# HC and LC Mutations at a Modelled Toxin Interface

The target is a bacterial toxin, numbered along the chain shown: MKNFEWNEEKNKWLRERRDISFEEIAFYIENGGLLDTYKHPNQDRYHRQSIFVVRTDSYMYIVPYLEEESYYFLKTIIPHSRAKKRYSEGGK

The starting binder is an antibody Fv with a heavy chain (HC) and a light chain (LC), each numbered sequentially: VH: QVQLQESGPGLVKPSETLSLTCAVSGYSSSFPRYLGWIRQPPGKGLEWIGSILDNEYTSYNPSLKSRVTISVDTSKNQFSLKLSSVTAADTAVYYCAGGEGFDLVFENWGQGTLVTVSS VL: QSVLTQPPSVSAAPGQKVTISCSGSSSSTARLDISWYQQLPGTAPKLLIYDNSKRLSGIPDRFSGSKSGTSATLGITGLQTGDEADYYCGTETSSELLVFGGGTKLEIK

A model of the two together, with the target as the first chain:
């Protein structure tokens, strides 16, 4: 797993507004919370854009990121009801 | 192809609510997308009003936030703008727009609709 | 105070080259990606450039974008009379807000 990087002003905003941080996401990715990874379907337009689907203790998230040569740059953390339904205990 | 089209009254009285709908078609990707409203007063620049991500998560321009609601009707493939307590300063061309990237970058725009706030 | 500052206007002759600047007001804008929009008279804005330098499919390569620190530049070469338009830079802030520059009117003389 490449190292994770992010914008710290965005991280502060996420903690304040969404009660989740990139540090927490990185922890869950590395400790069994990474449920899926997929690339943007339009690679011509959205080169290097990909998504981690991450389960935490409290919720499920989509985490858009850019893949660089030596690190993943995490862009934001989005609570996502479709991912919750798909990967929840009660759904498939 | 992706198409967006604004609709709603072109004339709104002061203190009332401006209400617009955007019909959206042609998106087939399941990837998260932004839908947003942008306005432009006559002869002036662009002002982002707000956006909704993945039909769920709204962000609003702080200068308008107390007066703005953006919502989605997925059964009709529409999203809407409500702007309450309007004044003459809210007279503008209103655009709806959409994009599928991770940033607020709008690759598809409606043609715009002029809304005039006048007695 | 505007987050993104653009000159109000630029002008050049057909066939020439122009650049349009977009300057961030703080060091935090150095990590933000810049987009560029063209607005022809009486029409909706049209996305030209995203991620600082990536052209949208169908945009001619005489349009280019670059960014260094808090400053971004739209370059247009081989100017045509049809390029006469308003040009806006835009960015998403760390707080998920979209901010546009004030716009630059390009006059072709």

Every structure here is modelled and every binding effect is a prediction scored from those models; none is measured.

## CDR-H2 and CDR-L3 Around K10, W13 and P79

With the starting design as the template, the HC Y57N (CDR-H2) and LC S95P (CDR-L3) change is predicted to hurt binding. In the template, HC Y57 lies against target I78 and P79, and its side chain H-bonds to the backbone of P79. N57 makes only marginal contact with target R18 and P79, while LC P95 still rests on target W13, as S95 does. The pose shifts, and LC S94 loses its backbone H-bond to target K10. A likely reason is the loss of aromatic surface beside nonpolar I78 and P79, though the two mutations are not separated. The template stays as it is.

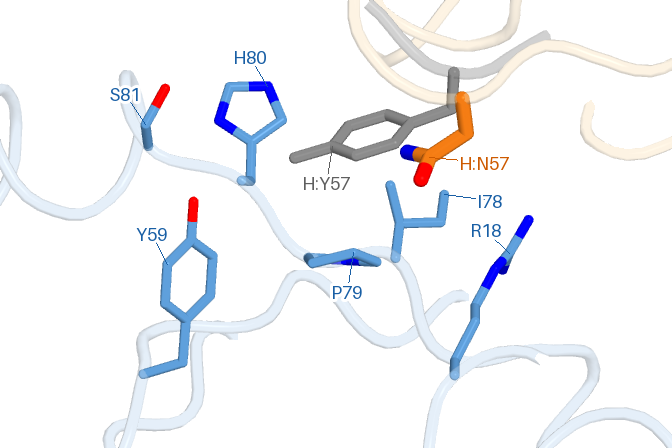
Close-up of HC Y57N with target R18, I78 and P79; the old side chain is gray, the new one orange and the target residues blue. In every panel, a dashed line is a polar contact in that particular model; the text counts only contacts that most of the models share.

Introducing HC G101L (CDR-H3) and LC E96D (CDR-L3) into the binder is predicted to decrease its affinity for the target. LC E96 forms salt bridges with target K10 and R18, touches W13 and H-bonds to T76. D96 keeps all of these except the T76 bond. At HC 101, a backbone H-bond to target Y46 gives way to leucine packing on the same residue, and neighbouring HC E100 loses its backbone H-bond to target H40. Aspartate has the same charge as glutamate but is shorter, which may explain the lost T76 contact; L101 could matter as much. The template is unchanged.

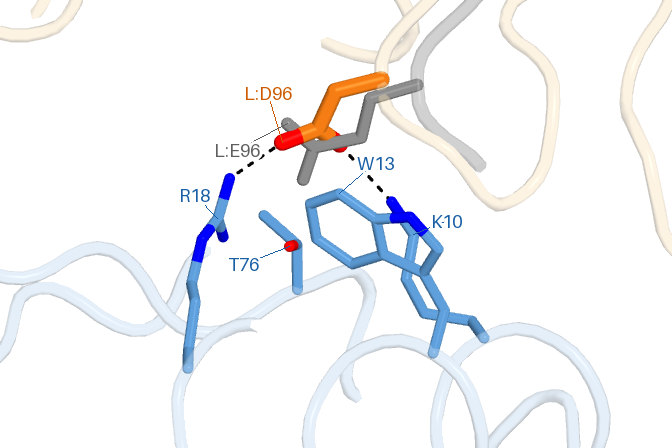
Close-up of LC E96D with target K10, W13, R18 and T76.

If HC S59N (CDR-H2) and LC S94F (CDR-L3) are engineered into this binder, the target is predicted to find it a tighter partner. Neither S59 nor N59 has a steady target contact. At LC 94, serine and phenylalanine both contact target E9 and K10, and both make a backbone H-bond to K10. Phenylalanine brings a larger, nonpolar aromatic side chain, but the contacts are the same in kind, so they neither explain the gain nor assign it to one mutation. Both mutations enter the template.

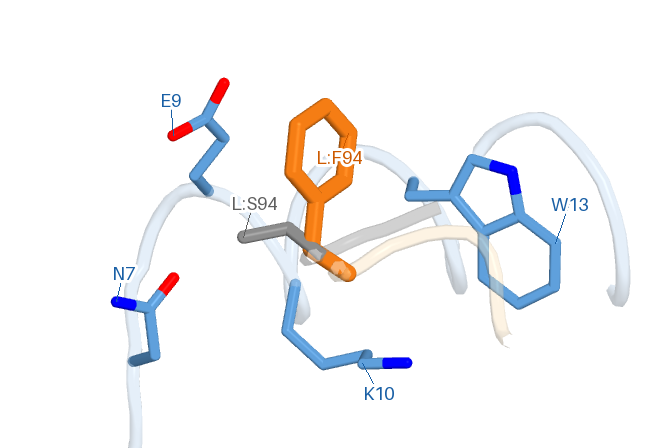
Close-up of LC S94F with target N7, E9, K10 and W13.

## The Target Loop from H40 to Q49

The HC R33N (CDR-H1) and LC K54Y (CDR-L2) change is predicted to help binding. HC 33 has no steady target contact before or after. LC K54 has none either, but Y54 packs against target H47 and R48 and H-bonds to R48. HC G101 gives up its backbone H-bond to target Y46. A reasonable inference is that an aromatic, uncharged side chain suits the surroundings of positively charged R48 better than lysine does, although R33N may contribute. Both mutations join S59N and S94F in the template.

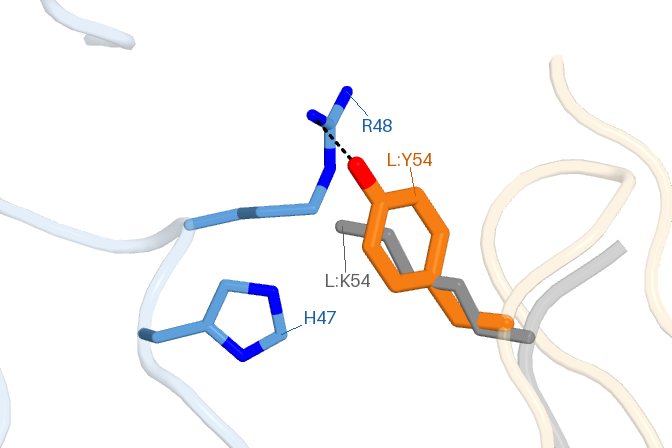
Close-up of LC K54Y with target H47 and R48.

Introducing HC G101L (CDR-H3) and LC S28N (CDR-L1) into the binder is predicted to decrease its affinity for the target. In the current template, HC G101 only grazes target H40, Y46 and Q49, whereas L101 packs on Y46 and Q49. LC 28 stays at the margin of target E9 with either residue. Next door, HC E100 gains a side-chain H-bond to target H40 but loses its backbone H-bonds to H40 and Y46, and LC Y50 no longer packs on R45. The added bulk at 101 may disturb these neighbours. The template is retained.

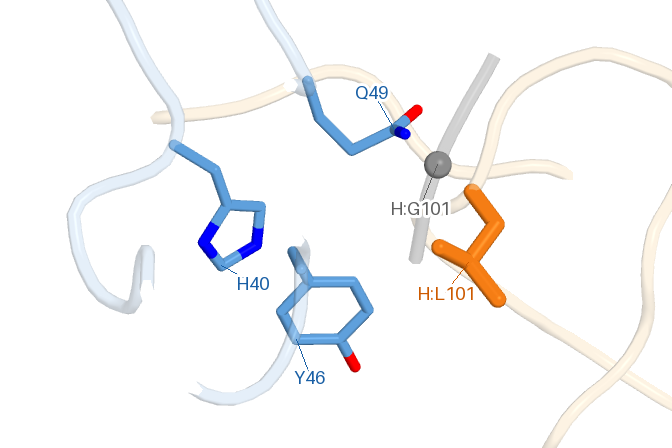
Close-up of HC G101L with target H40, Y46 and Q49.

If HC S29M (CDR-H1) and HC E100D (CDR-H3) are engineered into this binder, the target is predicted to find it a looser partner. Both S29 and M29 sit at the edge of target R82. D100 preserves the contacts of E100: backbone H-bonds to target H40 and Y46, and packing on Y46. The losses lie elsewhere, in the backbone H-bond from HC F102 to target Q49 and in the LC D51 salt bridge and LC Y54 packing at R48. These may account for the result, but the contacts at the mutated positions do not. The template does not change.

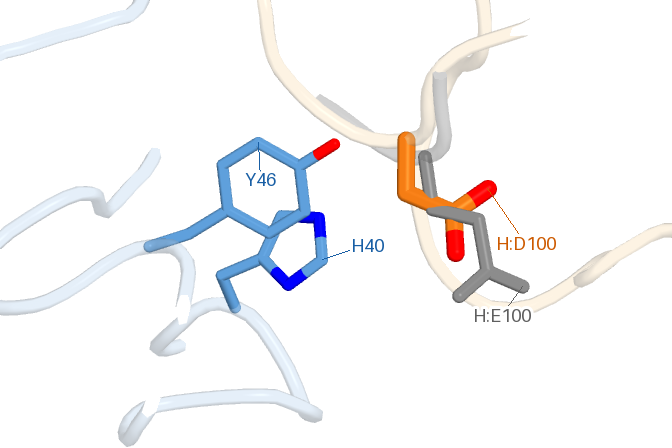
Close-up of HC E100D with target H40 and Y46.

## From K75 to P64 and H80

The HC S29H (CDR-H1) and LC D33I (CDR-L1) change is predicted to hurt binding severely. LC D33 forms a salt bridge with target K75; I33 cannot, and only skims target L66. HC S29 has a marginal contact with target R82, which H29 lacks. Some compensation appears, as HC D103 forms its own salt bridge with K75 and LC L56 packs on R45. Removing a negative charge opposite K75 is the likelier cause, but S29H is not excluded. The template stands.

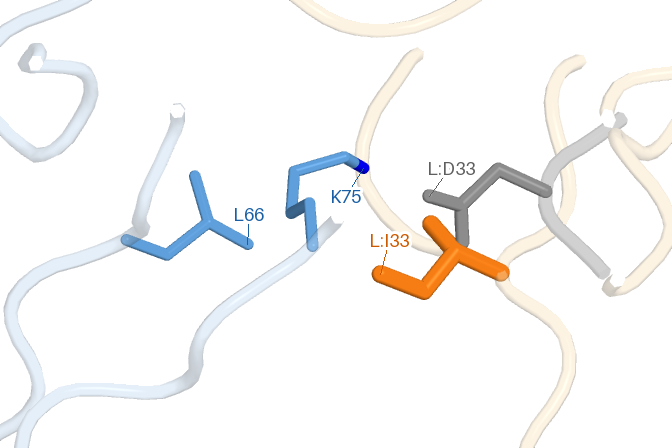
Close-up of LC D33I with target L66 and K75.

Introducing HC L53H (CDR-H2), LC L56I (CDR-L2) and LC F94W (CDR-L3) into the binder is predicted to leave its affinity for the target about unchanged. HC L53 packs on target I78, while H53 has no steady contact. LC I56 packs on target R45, which L56 only grazes. W94 repeats the contacts of F94 with target N7, E9 and K10, including the backbone H-bond to K10. The pose shifts, and HC P32 loses its contact with I62. Small gains and losses may cancel here. The template is kept.

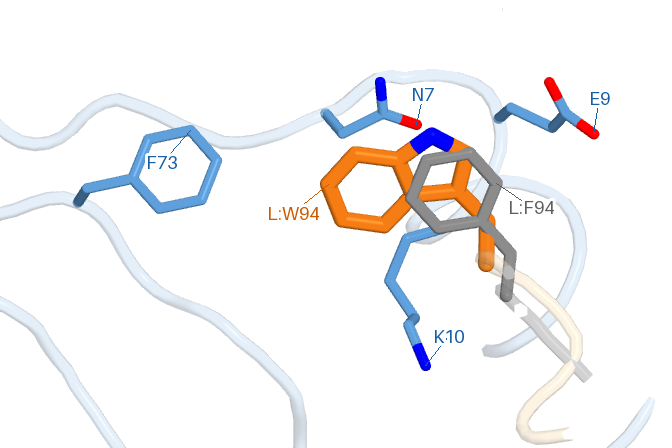
Close-up of LC F94W with target N7, E9, K10 and F73.

If HC D54N (CDR-H2), HC F102W and HC E107D (both CDR-H3) are engineered into this binder, the target is predicted to find it a tighter partner. D54 H-bonds to target H80 and forms a salt bridge with R82; N54 has no steady contact. W102 keeps the backbone H-bond to target Q49 and the packing on P64, but not the contact with K75. D107 retains the salt bridge with target R45 and the H-bond to Y46. With contacts lost and few gained, the interface does not explain the improvement, nor show which mutation drives it. All three enter the template.

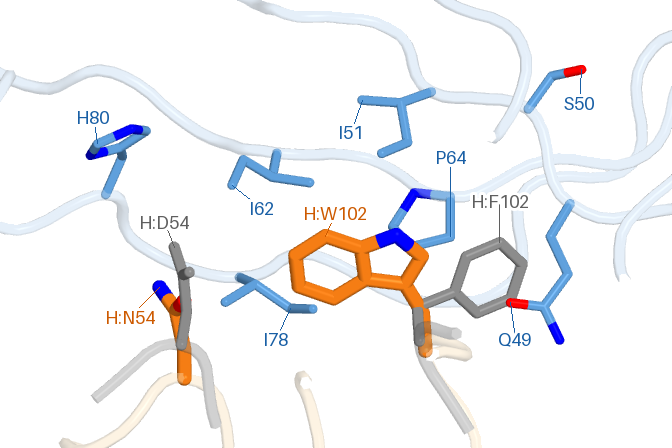
Close-up of HC F102W and HC D54N with target Q49, P64, I78 and H80.

## Y46 and Its Surroundings

The HC G99M (CDR-H3) and LC S28H (CDR-L1) change is predicted to hurt binding severely. Both new side chains make more contact than the old: M99 packs on target Y46, where G99 is marginal, and H28 packs on target E9. Yet HC E100 loses its backbone H-bond to Y46 and its packing there, and HC Y57 loses I78. The bulk of methionine may push E100 away from Y46, though S28H is also present. The template remains in place.

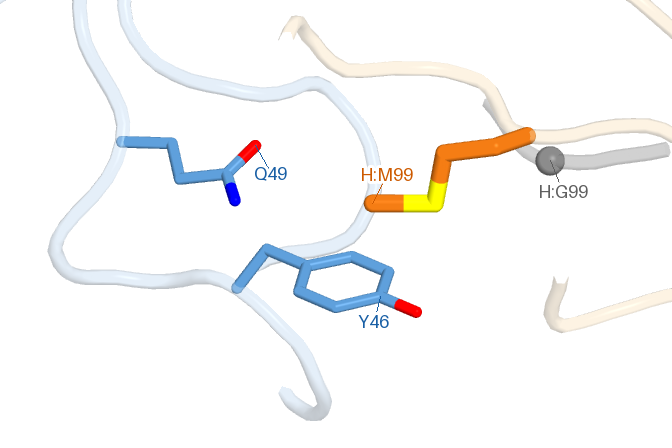
Close-up of HC G99M with target Y46 and Q49.

Introducing HC L53R (CDR-H2) and HC E100N (CDR-H3) into the binder is predicted to decrease its affinity for the target sharply. L53 packs on target I78, which R53 scarcely meets. N100 keeps the backbone H-bonds to target H40 and Y46 and the packing on Y46. The pose shifts, and HC Y57 also leaves I78. A charged arginine is a poor match for nonpolar I78, which may be part of the reason; the loss of glutamate's charge at 100 is another possibility. The template is not replaced.

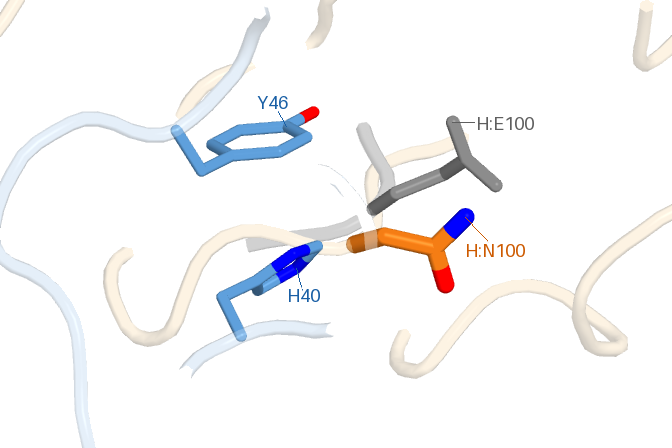
Close-up of HC E100N with target H40 and Y46.

If HC E100Q, HC D107E (both CDR-H3) and LC Y54R (CDR-L2) are engineered into this binder, the target is predicted to find it a looser partner. Q100 holds the same contacts as E100. E107 keeps the salt bridge with target R45 and the H-bond to Y46, but loses the packing on R45. LC Y54 packs on target H47 and R48, whereas R54 packs on and H-bonds to H47 alone. Arginine sets like charge near R48, a plausible but unisolated cause. The template carries on.

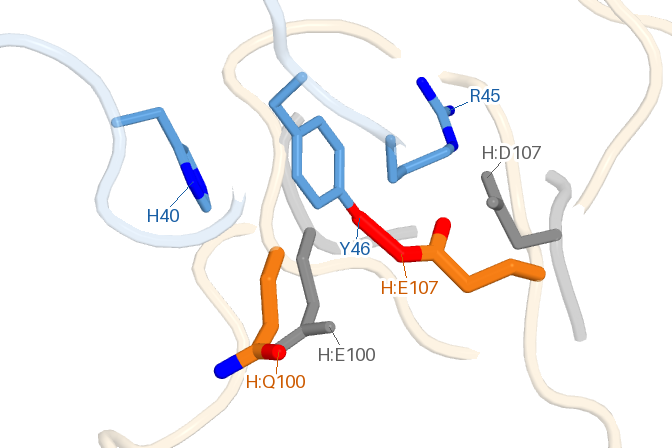
Close-up of HC E100Q and HC D107E with target H40, R45 and Y46.

The HC N59Y (CDR-H2) and LC Y54E (CDR-L2) change is predicted to hurt binding severely. Y59 gains packing on target W13 and an H-bond to R18, where N59 has no steady contact. E54 only skims target H47 and R48. Meanwhile HC Y57 loses I78 and its H-bond to the backbone of P79, and HC E100 loses its backbone H-bond to Y46. Glutamate's charge is opposite to that of R48, but it apparently does not replace the tyrosine's packing; Y59 may share the blame. The template holds.

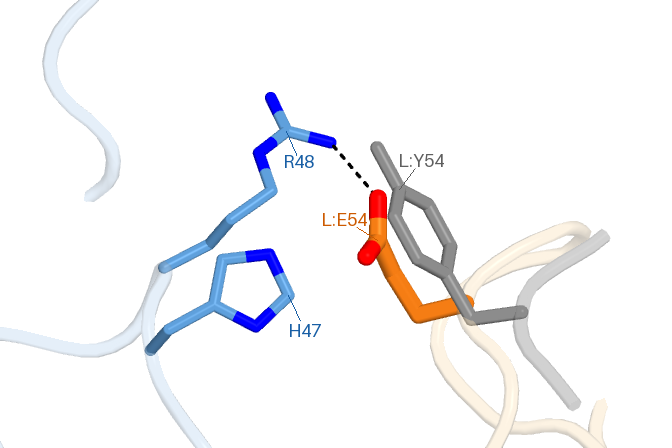
Close-up of LC Y54E with target H47 and R48.

Introducing HC E56F (CDR-H2) and HC G101S (CDR-H3) into the binder is predicted to decrease its affinity for the target sharply. E56 H-bonds to target S81; F56 has only a marginal contact with P79. S101 packs on target Y46 and H-bonds to Q49, contacts that G101 lacks. However, HC Y57 loses both I78 and the backbone of P79, and HC E100 loses its backbone H-bond to Y46. Phenylalanine's side chain cannot H-bond as glutamate's does, which may contribute alongside G101S. The template is as before.

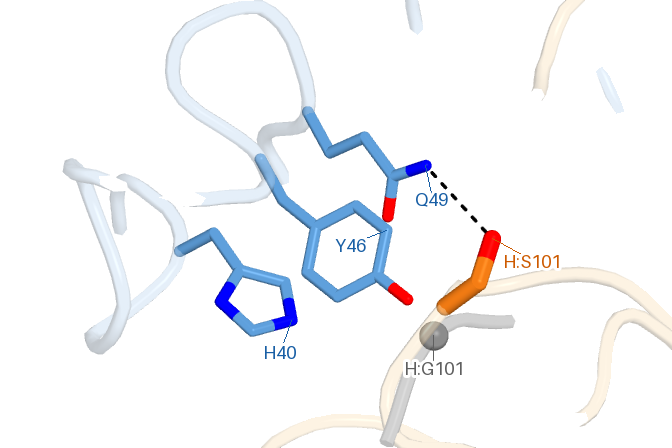
Close-up of HC G101S with target H40, Y46 and Q49.

## CDR-L3, CDR-H2 and the Centre of CDR-H3

If LC F94T and LC S95R (both CDR-L3) are engineered into this binder, the target is predicted to find it a nearly unchanged partner. T94 still packs on target E9 and K10, but lacks F94's contact with N7 and its backbone H-bond to K10. R95 packs on target W13, as S95 does. The contacts do not show why these losses carry no clear predicted cost. The template is left alone.

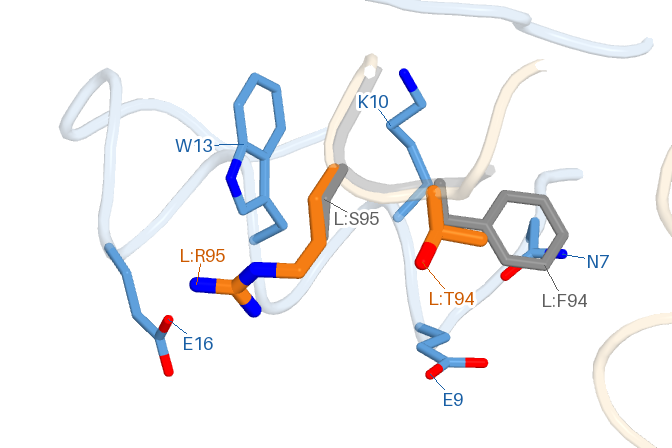
Close-up of LC F94T and LC S95R with target N7, E9, K10 and W13.

The HC Y57L (CDR-H2), HC D107T (CDR-H3) and LC S95D (CDR-L3) change is predicted to hurt binding severely. L57 packs on target P79 but loses I78 and the H-bond to the backbone of P79. T107 keeps the H-bond to target Y46 but loses the salt bridge with R45 and the packing on it. D95 still packs on W13. The pose shifts. Losing the negative charge opposite R45 is a likely contributor, with Y57L another. The template is untouched.

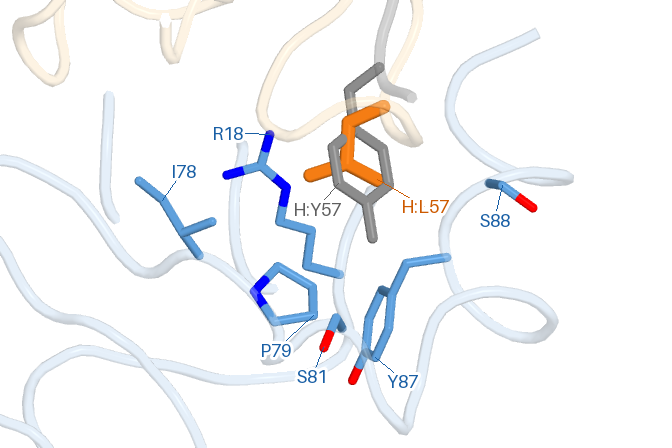
Close-up of HC Y57L with target R18, I78, P79 and S81.

Introducing HC G101S (CDR-H3), LC S28T (CDR-L1) and LC F94N (CDR-L3) into the binder is predicted to decrease its affinity for the target sharply. S101 again packs on target Y46 and H-bonds to Q49. T28 stays marginal to target E9, and N94 keeps E9 and K10 but loses N7. HC E100 gives up its backbone H-bond to Y46 and its packing there, and HC Y57 loses I78. Even a small side chain at 101 may unsettle E100, though the other mutations could contribute. The template stays.

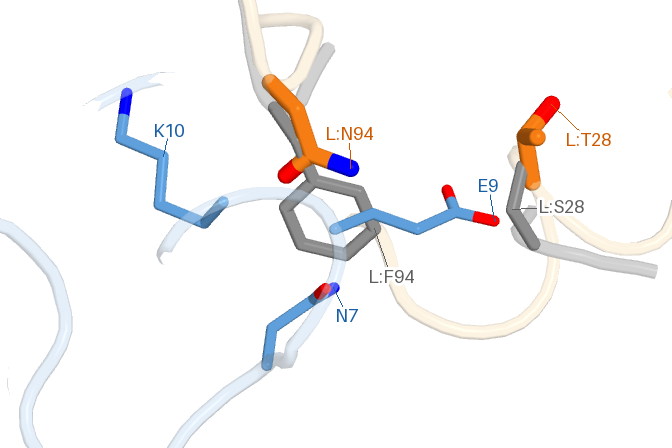
Close-up of LC F94N and LC S28T with target N7, E9 and K10.

## The Complete Interface

The best design overall is therefore the template carrying HC R33N, D54N, S59N, F102W and E107D with LC K54Y and S94F. It is predicted to bind far more tightly than the starting design.

Final design, HC and LC: VH: QVQLQESGPGLVKPSETLSLTCAVSGYSSSFPNYLGWIRQPPGKGLEWIGSILNNEYTNYNPSLKSRVTISVDTSKNQFSLKLSSVTAADTAVYYCAGGEGWDLVFDNWGQGTLVTVSS VL: QSVLTQPPSVSAAPGQKVTISCSGSSSSTARLDISWYQQLPGTAPKLLIYDNSYRLSGIPDRFSGSKSGTSATLGITGLQTGDEADYYCGTETFSELLVFGGGTKLEIK

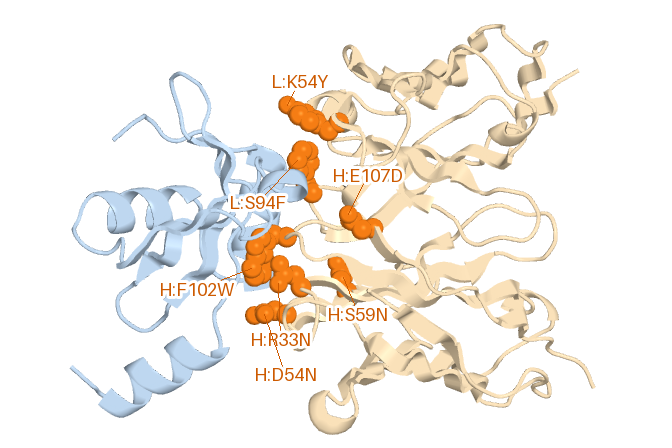
The whole final complex, with the target pale blue, the binder pale orange and the side chains that differ from the start shown as orange spheres.

## What This Target Wants from a Binder

The predictions favor acidic side chains opposite the target's basic residues: LC E96 at K10 and R18, HC D107 at R45, and LC D33 at K75. Threonine at HC 107 and isoleucine at LC 33 both appear in much weaker candidates. Not every salt bridge is essential, since the D54N candidate improves despite losing one.

Aromatic side chains are favored at HC 57, beside I78 and P79, and at LC 54, beside H47 and R48; every replacement tried for either tyrosine falls in a weaker candidate. Tryptophan at HC 102, against P64, belongs to the best design, but its own share is unknown. HC 53 is best kept free of positive charge near I78: arginine accompanies a large loss, histidine none.

Glycine is the safer choice at HC 99 and 101, where larger side chains coincide with losses even as they gain contacts. Glutamate is favored at HC 100, although the contacts do not say why. LC 94 is more forgiving: phenylalanine, tryptophan and threonine all appear in candidates that hold or improve, while asparagine appears only in a poor one. At LC 95, arginine is tolerated, but proline and aspartate occur in weaker candidates.

Most mutations are tested in company, so these preferences remain provisional. The steadiest lesson is to judge a new contact by what its neighbours lose.